# Mutating a nanobody against a FixJ family response regulator

The target, a FixJ family two-component response regulator, has the sequence: MSATPYLVSVVDDDLSVRESLQDLLRAFCHRVETFASAEEFLASEAATLSDCLILDIGMPGMTGPELQREMASRRLHTPIVFITALKDETLRLQLIKRGAVDCLYKPLGAAGLQLALGSALKKRSQ

The binder, a 112-residue nanobody numbered sequentially along its chain, starts as: EVQLVESGGGLVQAGGSLRLSCVASGITISTRYMAWYRQPPGNERDWVATILGDDPDYADSVKGRFTVSRDNAKNTLYLQMNSLEPEDTATYYCWDFRTKIWGQGTLVTVSS

The site spans a target loop from Ile57 to Thr63, a helical patch carrying Pro65, Glu66 and Arg69, and a stretch from Leu86 to Arg98 that runs from loop into helix, with Asp13 also in reach. All structures and binding outcomes here are computed predictions, with no assay behind them. Each round mutates the best design so far, called the parent. Residues belong to the binder unless assigned to the target.

## Round 1: tyrosine in place of Leu52, threonine in place of Asp55

These CDR2 mutations are predicted to be strongly unfavorable for binding. In the parent, Leu52 lies against target Pro65, Glu66 and Arg69, while Asp55 forms salt bridges with target Arg69 and Arg98. The variant cannot be placed reliably. A bulky ring may fit poorly, and threonine cannot supply the lost charge.

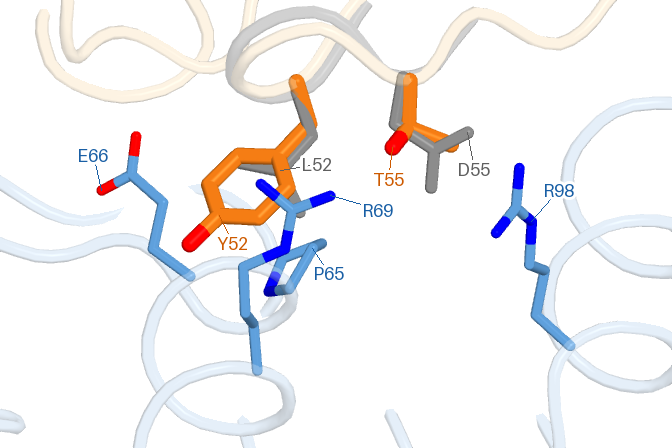
Tyr52 and Thr55 overlaid on the parent's pose near target Pro65, Glu66, Arg69 and Arg98, with old side chains gray, new ones orange and target residues blue. Throughout, dashed lines are the polar contacts of just the one model drawn; some don't hold up in repeat predictions, and the text doesn't count them.

## Round 2: histidine in place of Thr31, threonine in place of Lys100

In silico, this variant's affinity declines sharply relative to the parent. Thr31 in CDR1 only grazes target Glu66, but Lys100 in CDR3 pairs with target Asp13 and hydrogen-bonds to the backbone of target Gly58. No dependable pose emerges, plausibly because threonine has neither lysine's reach nor its charge.

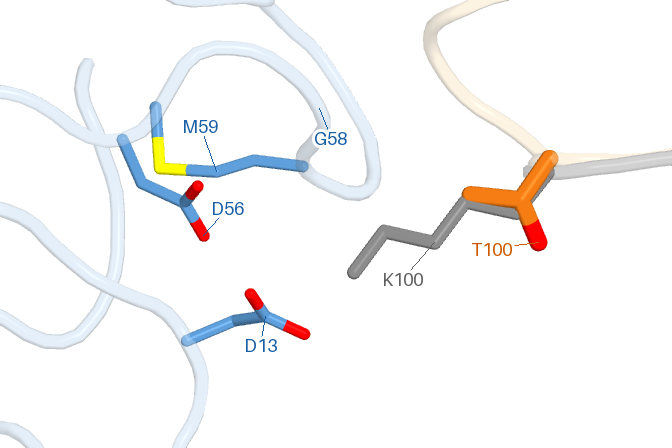
Threonine in place of Lys100, overlaid on the parent's pose near target Asp13 and Gly58.

## Round 3: threonine in place of Arg32, leucine in place of Phe97

The predicted effect on binding is a large impairment. Arg32 in CDR1 is peripheral, whereas Phe97 in CDR3 rests on target Ile57 and Leu91. The variant's placement is uncertain. Leucine remains hydrophobic but may fill this space less well than a flat ring.

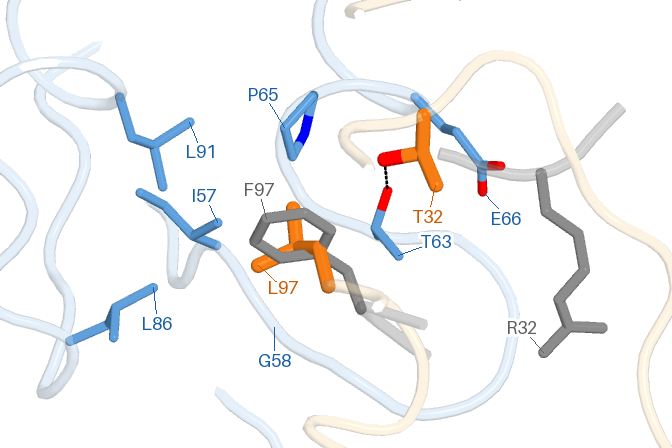
Leu97 and Thr32 in place of phenylalanine and arginine, with target Ile57, Glu66 and Leu91.

## Round 4: histidine in place of Tyr33, methionine in place of Leu52, glutamine in place of Pro56

Together these are predicted to be strongly favorable for binding. His33 in CDR1 keeps tyrosine's packing on target Pro65 and Glu66, trading a backbone hydrogen bond with Glu66 for packing and a hydrogen bond at target Thr63. Met52 preserves leucine's contacts. Gln56 makes no lasting contact, giving up proline's backbone hydrogen bond to target Arg98.

Elsewhere, framework Asp60 gains a salt bridge with target Lys97, and Asp46 hydrogen-bonds to target Thr90 while approaching the like-charged target Asp88. Asp55 loses its bridge to target Arg98. The smaller, polar histidine may suit Thr63, but no single mutation can be credited. This variant becomes the parent.

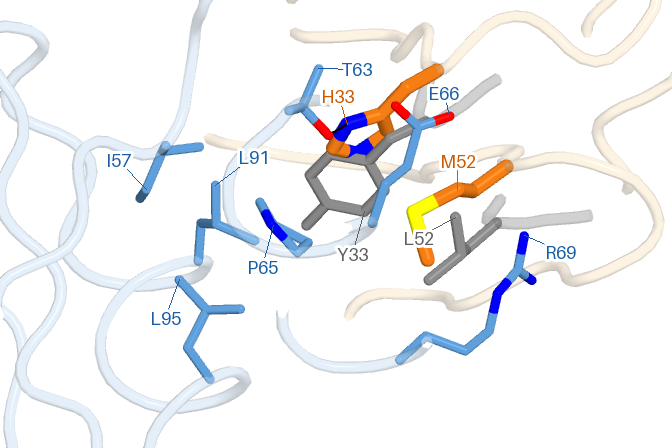
His33 and Met52 in place of tyrosine and leucine, beside target Thr63, Pro65, Glu66 and Arg69.

## Round 5: tyrosine in place of Met52, glutamate in place of Phe97

Computed affinity falls far below the parent's, and no convincing complex forms. Tyrosine stiffens and enlarges the side chain facing target Pro65, while glutamate puts a charge where phenylalanine meets target Ile57 and Leu91. Burying a carboxylate against hydrocarbon is probably costly.

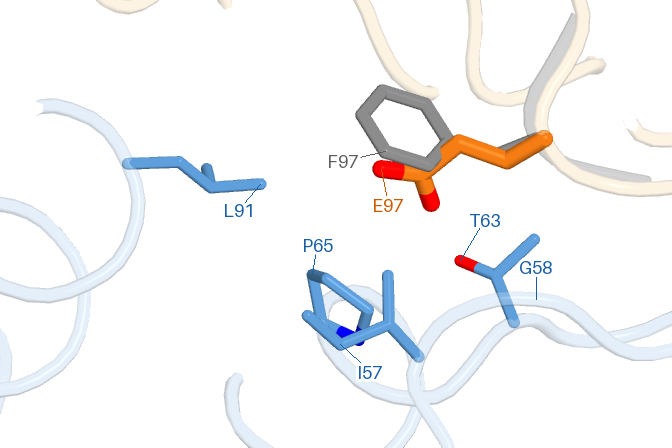
Glutamate in place of Phe97, near target Ile57 and Leu91.

## Round 6: serine in place of Asp57, glycine in place of Tyr58

For this CDR2 pair, a severe impairment is probable in the prediction. Asp57 hydrogen-bonds to target Gln94 and forms a salt bridge with target Arg98, while Tyr58 merely brushes Gln94. The variant finds no settled pose. Serine removes the charge, and glycine may loosen the backbone.

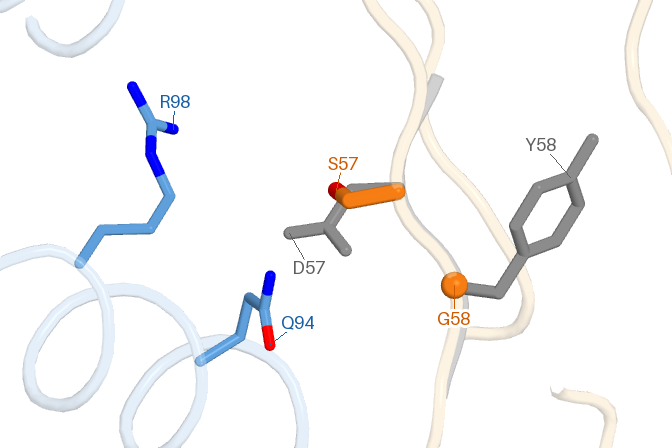
Ser57 and Gly58 in place of aspartate and tyrosine, with target Gln94 and Arg98.

## Round 7: tyrosine in place of Asp57, phenylalanine in place of Arg98

These mutations are predicted to be highly unfavorable. Besides Asp57's salt bridge, the parent has another from its own Arg98, in CDR3, to target Glu66, and that arginine also hydrogen-bonds to the backbone of target Gly61. The variant's pose is unresolved, perhaps because both rings are poor partners for these polar groups.

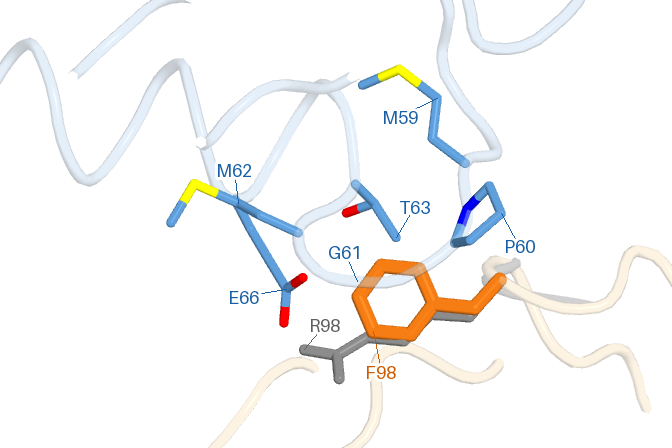
Phenylalanine in place of binder Arg98, overlaid on the parent's pose near target Gly61 and Glu66.

## Round 8: isoleucine in place of Met52, glutamate in place of Asp57, glycine in place of Phe97

In silico, affinity drops steeply, leaving no trustworthy pose. Glycine removes the ring that covers target Ile57 and Leu91, a likely liability. The branched isoleucine and longer glutamate may also disturb CDR2's fit against the target helices.

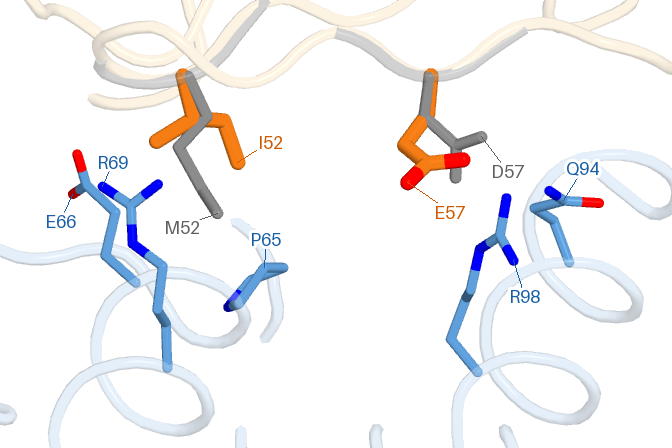
Ile52 and Glu57 in place of methionine and aspartate, overlaid on the parent's pose near target Pro65, Arg69, Gln94 and Arg98.

## Round 9: serine in place of Thr31, asparagine in place of Arg98

The predicted effect on binding is an improvement. Ser31 stays marginal, as threonine was. Asn98 gives up the salt bridge with target Glu66 but hydrogen-bonds to the backbone of both target Met59 and Gly61. A compact amide may match this loop better than a long, flexible arginine, although serine's share is not isolated. Both mutations carry forward.

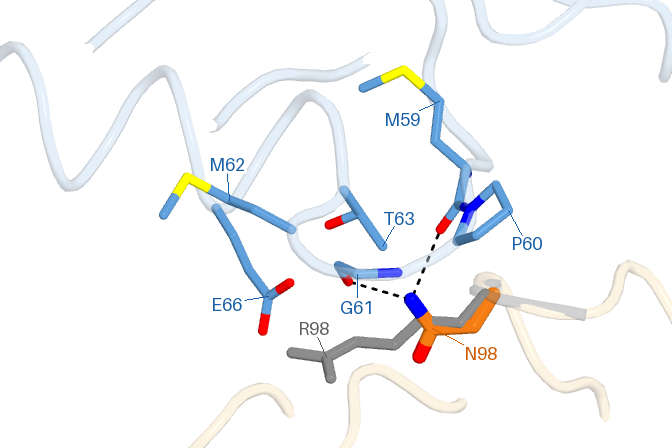
Asparagine in place of binder Arg98, beside target Met59, Gly61 and Glu66.

## Round 10: phenylalanine in place of Gly53, glutamate in place of Asp57

This CDR2 pair is predicted to be very unfavorable. Phe53 adds packing on target Glu66 and Arg69, and Glu57 retains the salt bridge with target Arg98. However, the contacts with target Gln94 that aspartate made disappear, as does Met52's backbone hydrogen bond to target Arg69. The added bulk may displace the loop, so retaining charge does not seem sufficient.

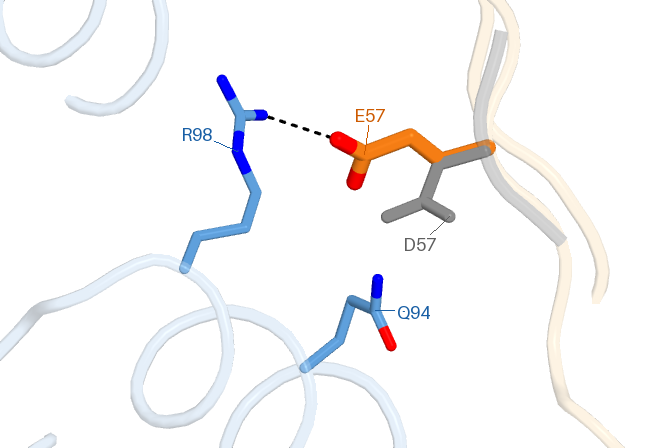
Glutamate in place of Asp57, with target Gln94 and Arg98.

## Round 11: aspartate in place of His33, glutamate in place of Lys100

The variant's modelled affinity is far below the parent's, with no reliable pose. His33 lies against target Glu66 and Lys100 pairs with target Asp13, so both mutations would bring like charges together. Repulsion is a reasonable explanation.

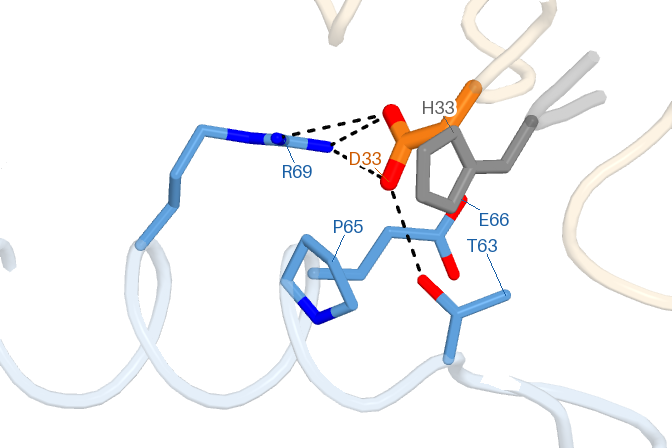
Aspartate in place of His33, near target Thr63, Pro65 and Glu66.

## Round 12: glutamate in place of His33, tryptophan in place of Phe97

A large impairment is the computed outcome, and the binder's position is undetermined. Glutamate would put negative charge beside target Glu66. Tryptophan is aromatic but may be too large for phenylalanine's place on target Ile57 and Leu91.

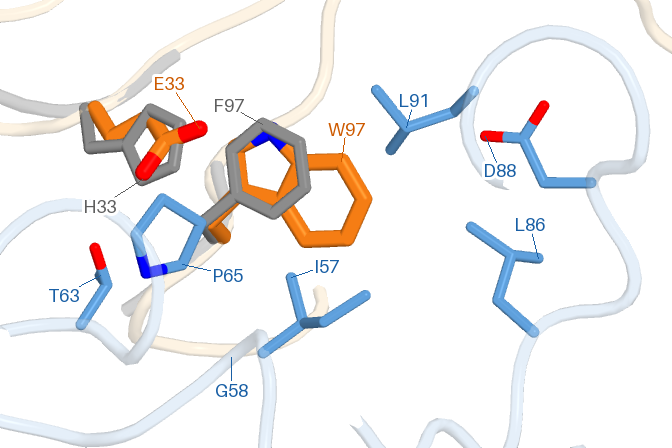
Trp97 and Glu33 in place of phenylalanine and histidine, overlaid on the parent's pose near target Ile57, Thr63, Pro65 and Leu91.

## Round 13: valine in place of Ala59, tyrosine in place of Trp95

These mutations are predicted to be favorable for binding. Val59 in CDR2 packs against target Thr90, which alanine scarcely reaches. Tyr95 in CDR3 has less contact with target Leu86 than tryptophan does. Valine's extra methyl groups offer a plausible gain, while the contacts suggest no benefit from tyrosine. Both enter the new parent.

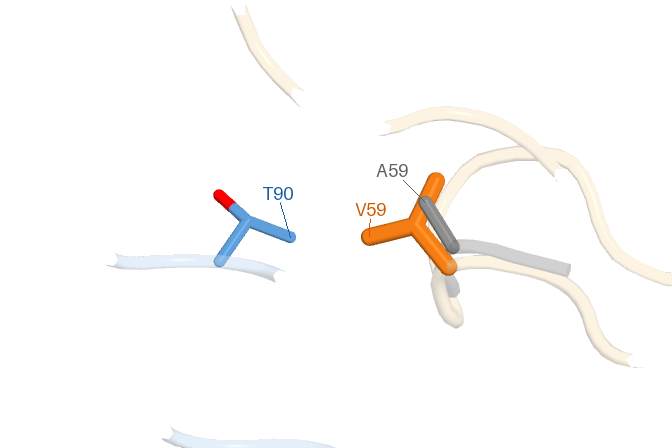
Valine in place of Ala59, beside target Thr90.

## Round 14: threonine in place of His33, lysine in place of Met52

In silico, affinity declines markedly, and no credible complex results. Threonine may be too short to span target Thr63, Pro65 and Glu66 as histidine does. Lysine could pair with target Glu66, but would also bring positive charge toward target Arg69.

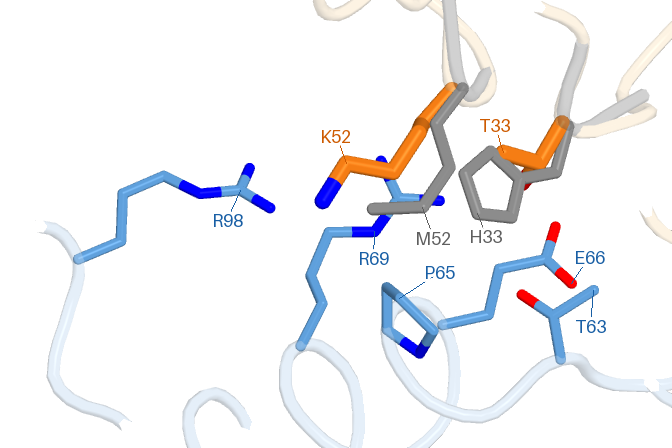
Lys52 and Thr33 in place of methionine and histidine, overlaid on the parent's pose near target Thr63, Pro65, Glu66 and Arg69.

## Round 15: phenylalanine in place of Met52, isoleucine in place of Phe97

The prediction is a severe impairment, without a well-defined pose. Both positions stay hydrophobic, which suggests that shape matters. A rigid ring may crowd the target helix at Pro65, or isoleucine may cover target Ile57 and Leu91 poorly.

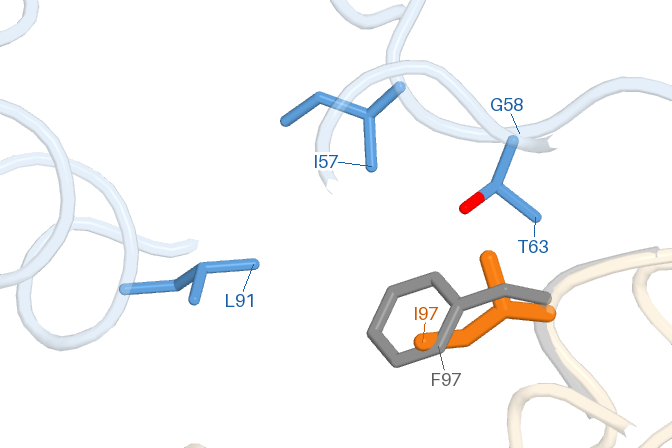
Isoleucine in place of Phe97, with target Ile57 and Leu91.

## Round 16: asparagine in place of Asp57, serine in place of Asn98

This pair is predicted to be strongly unfavorable. Asn57 reduces the salt bridge with target Arg98 to a hydrogen bond and loses target Gln94. Ser98 still bonds to target Gly61 but not to target Met59, and Phe97's backbone hydrogen bond with Met59 also goes. Two anchors appear to loosen at once.

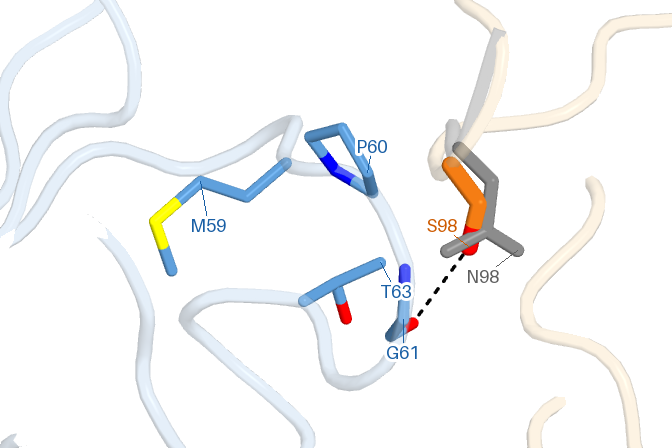
Serine in place of Asn98, beside target Met59 and Gly61.

## The resulting design and what the target favors

The best design comes from round 13 and combines Ser31, His33, Met52, Gln56, Val59, Tyr95 and Asn98. It is predicted to bind far better than the start, through a confidently modelled interface.

Its sequence is: EVQLVESGGGLVQAGGSLRLSCVASGITISSRHMAWYRQPPGNERDWVATIMGDDQDYVDSVKGRFTVSRDNAKNTLYLQMNSLEPEDTATYYCYDFNTKIWGQGTLVTVSS

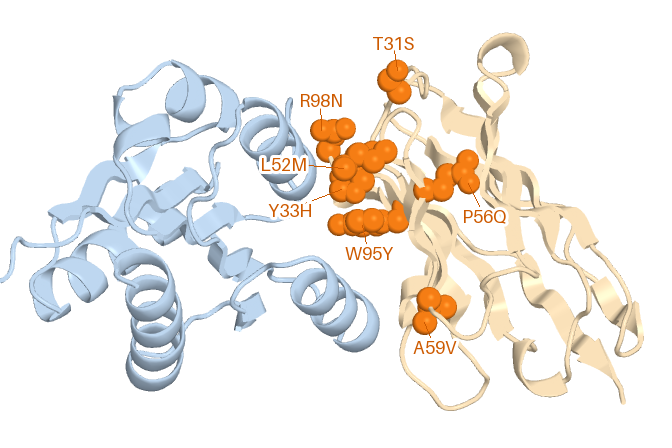
The final complex, with the target pale blue, the binder pale orange and side chains that differ from the start as orange spheres.

Because mutations always come in groups, preferences at individual positions remain inferences. The predictions favor phenylalanine at 97 against target Ile57 and Leu91, and aspartate at 57, which engages both target Gln94 and Arg98. Every variant replacing either fares much worse, even with similar chemistry. Along the target loop from Gly58 to Gly61, they favor hydrogen-bond donors of suitable reach: asparagine at 98 and lysine at 100.

Around target Thr63, Pro65, Glu66 and Arg69, the favored arrangement is a small polar ring at 33, a flexible aliphatic chain at 52 and aspartate at 55. Val59 adds hydrophobic packing on target Thr90, while the unmutated framework residues Tyr37, Trp47 and Asp60 engage the stretch from target Leu86 to Lys97. The predictions argue against acids at 33 or 100, rings, lysine or isoleucine at 52, and added bulk at 53.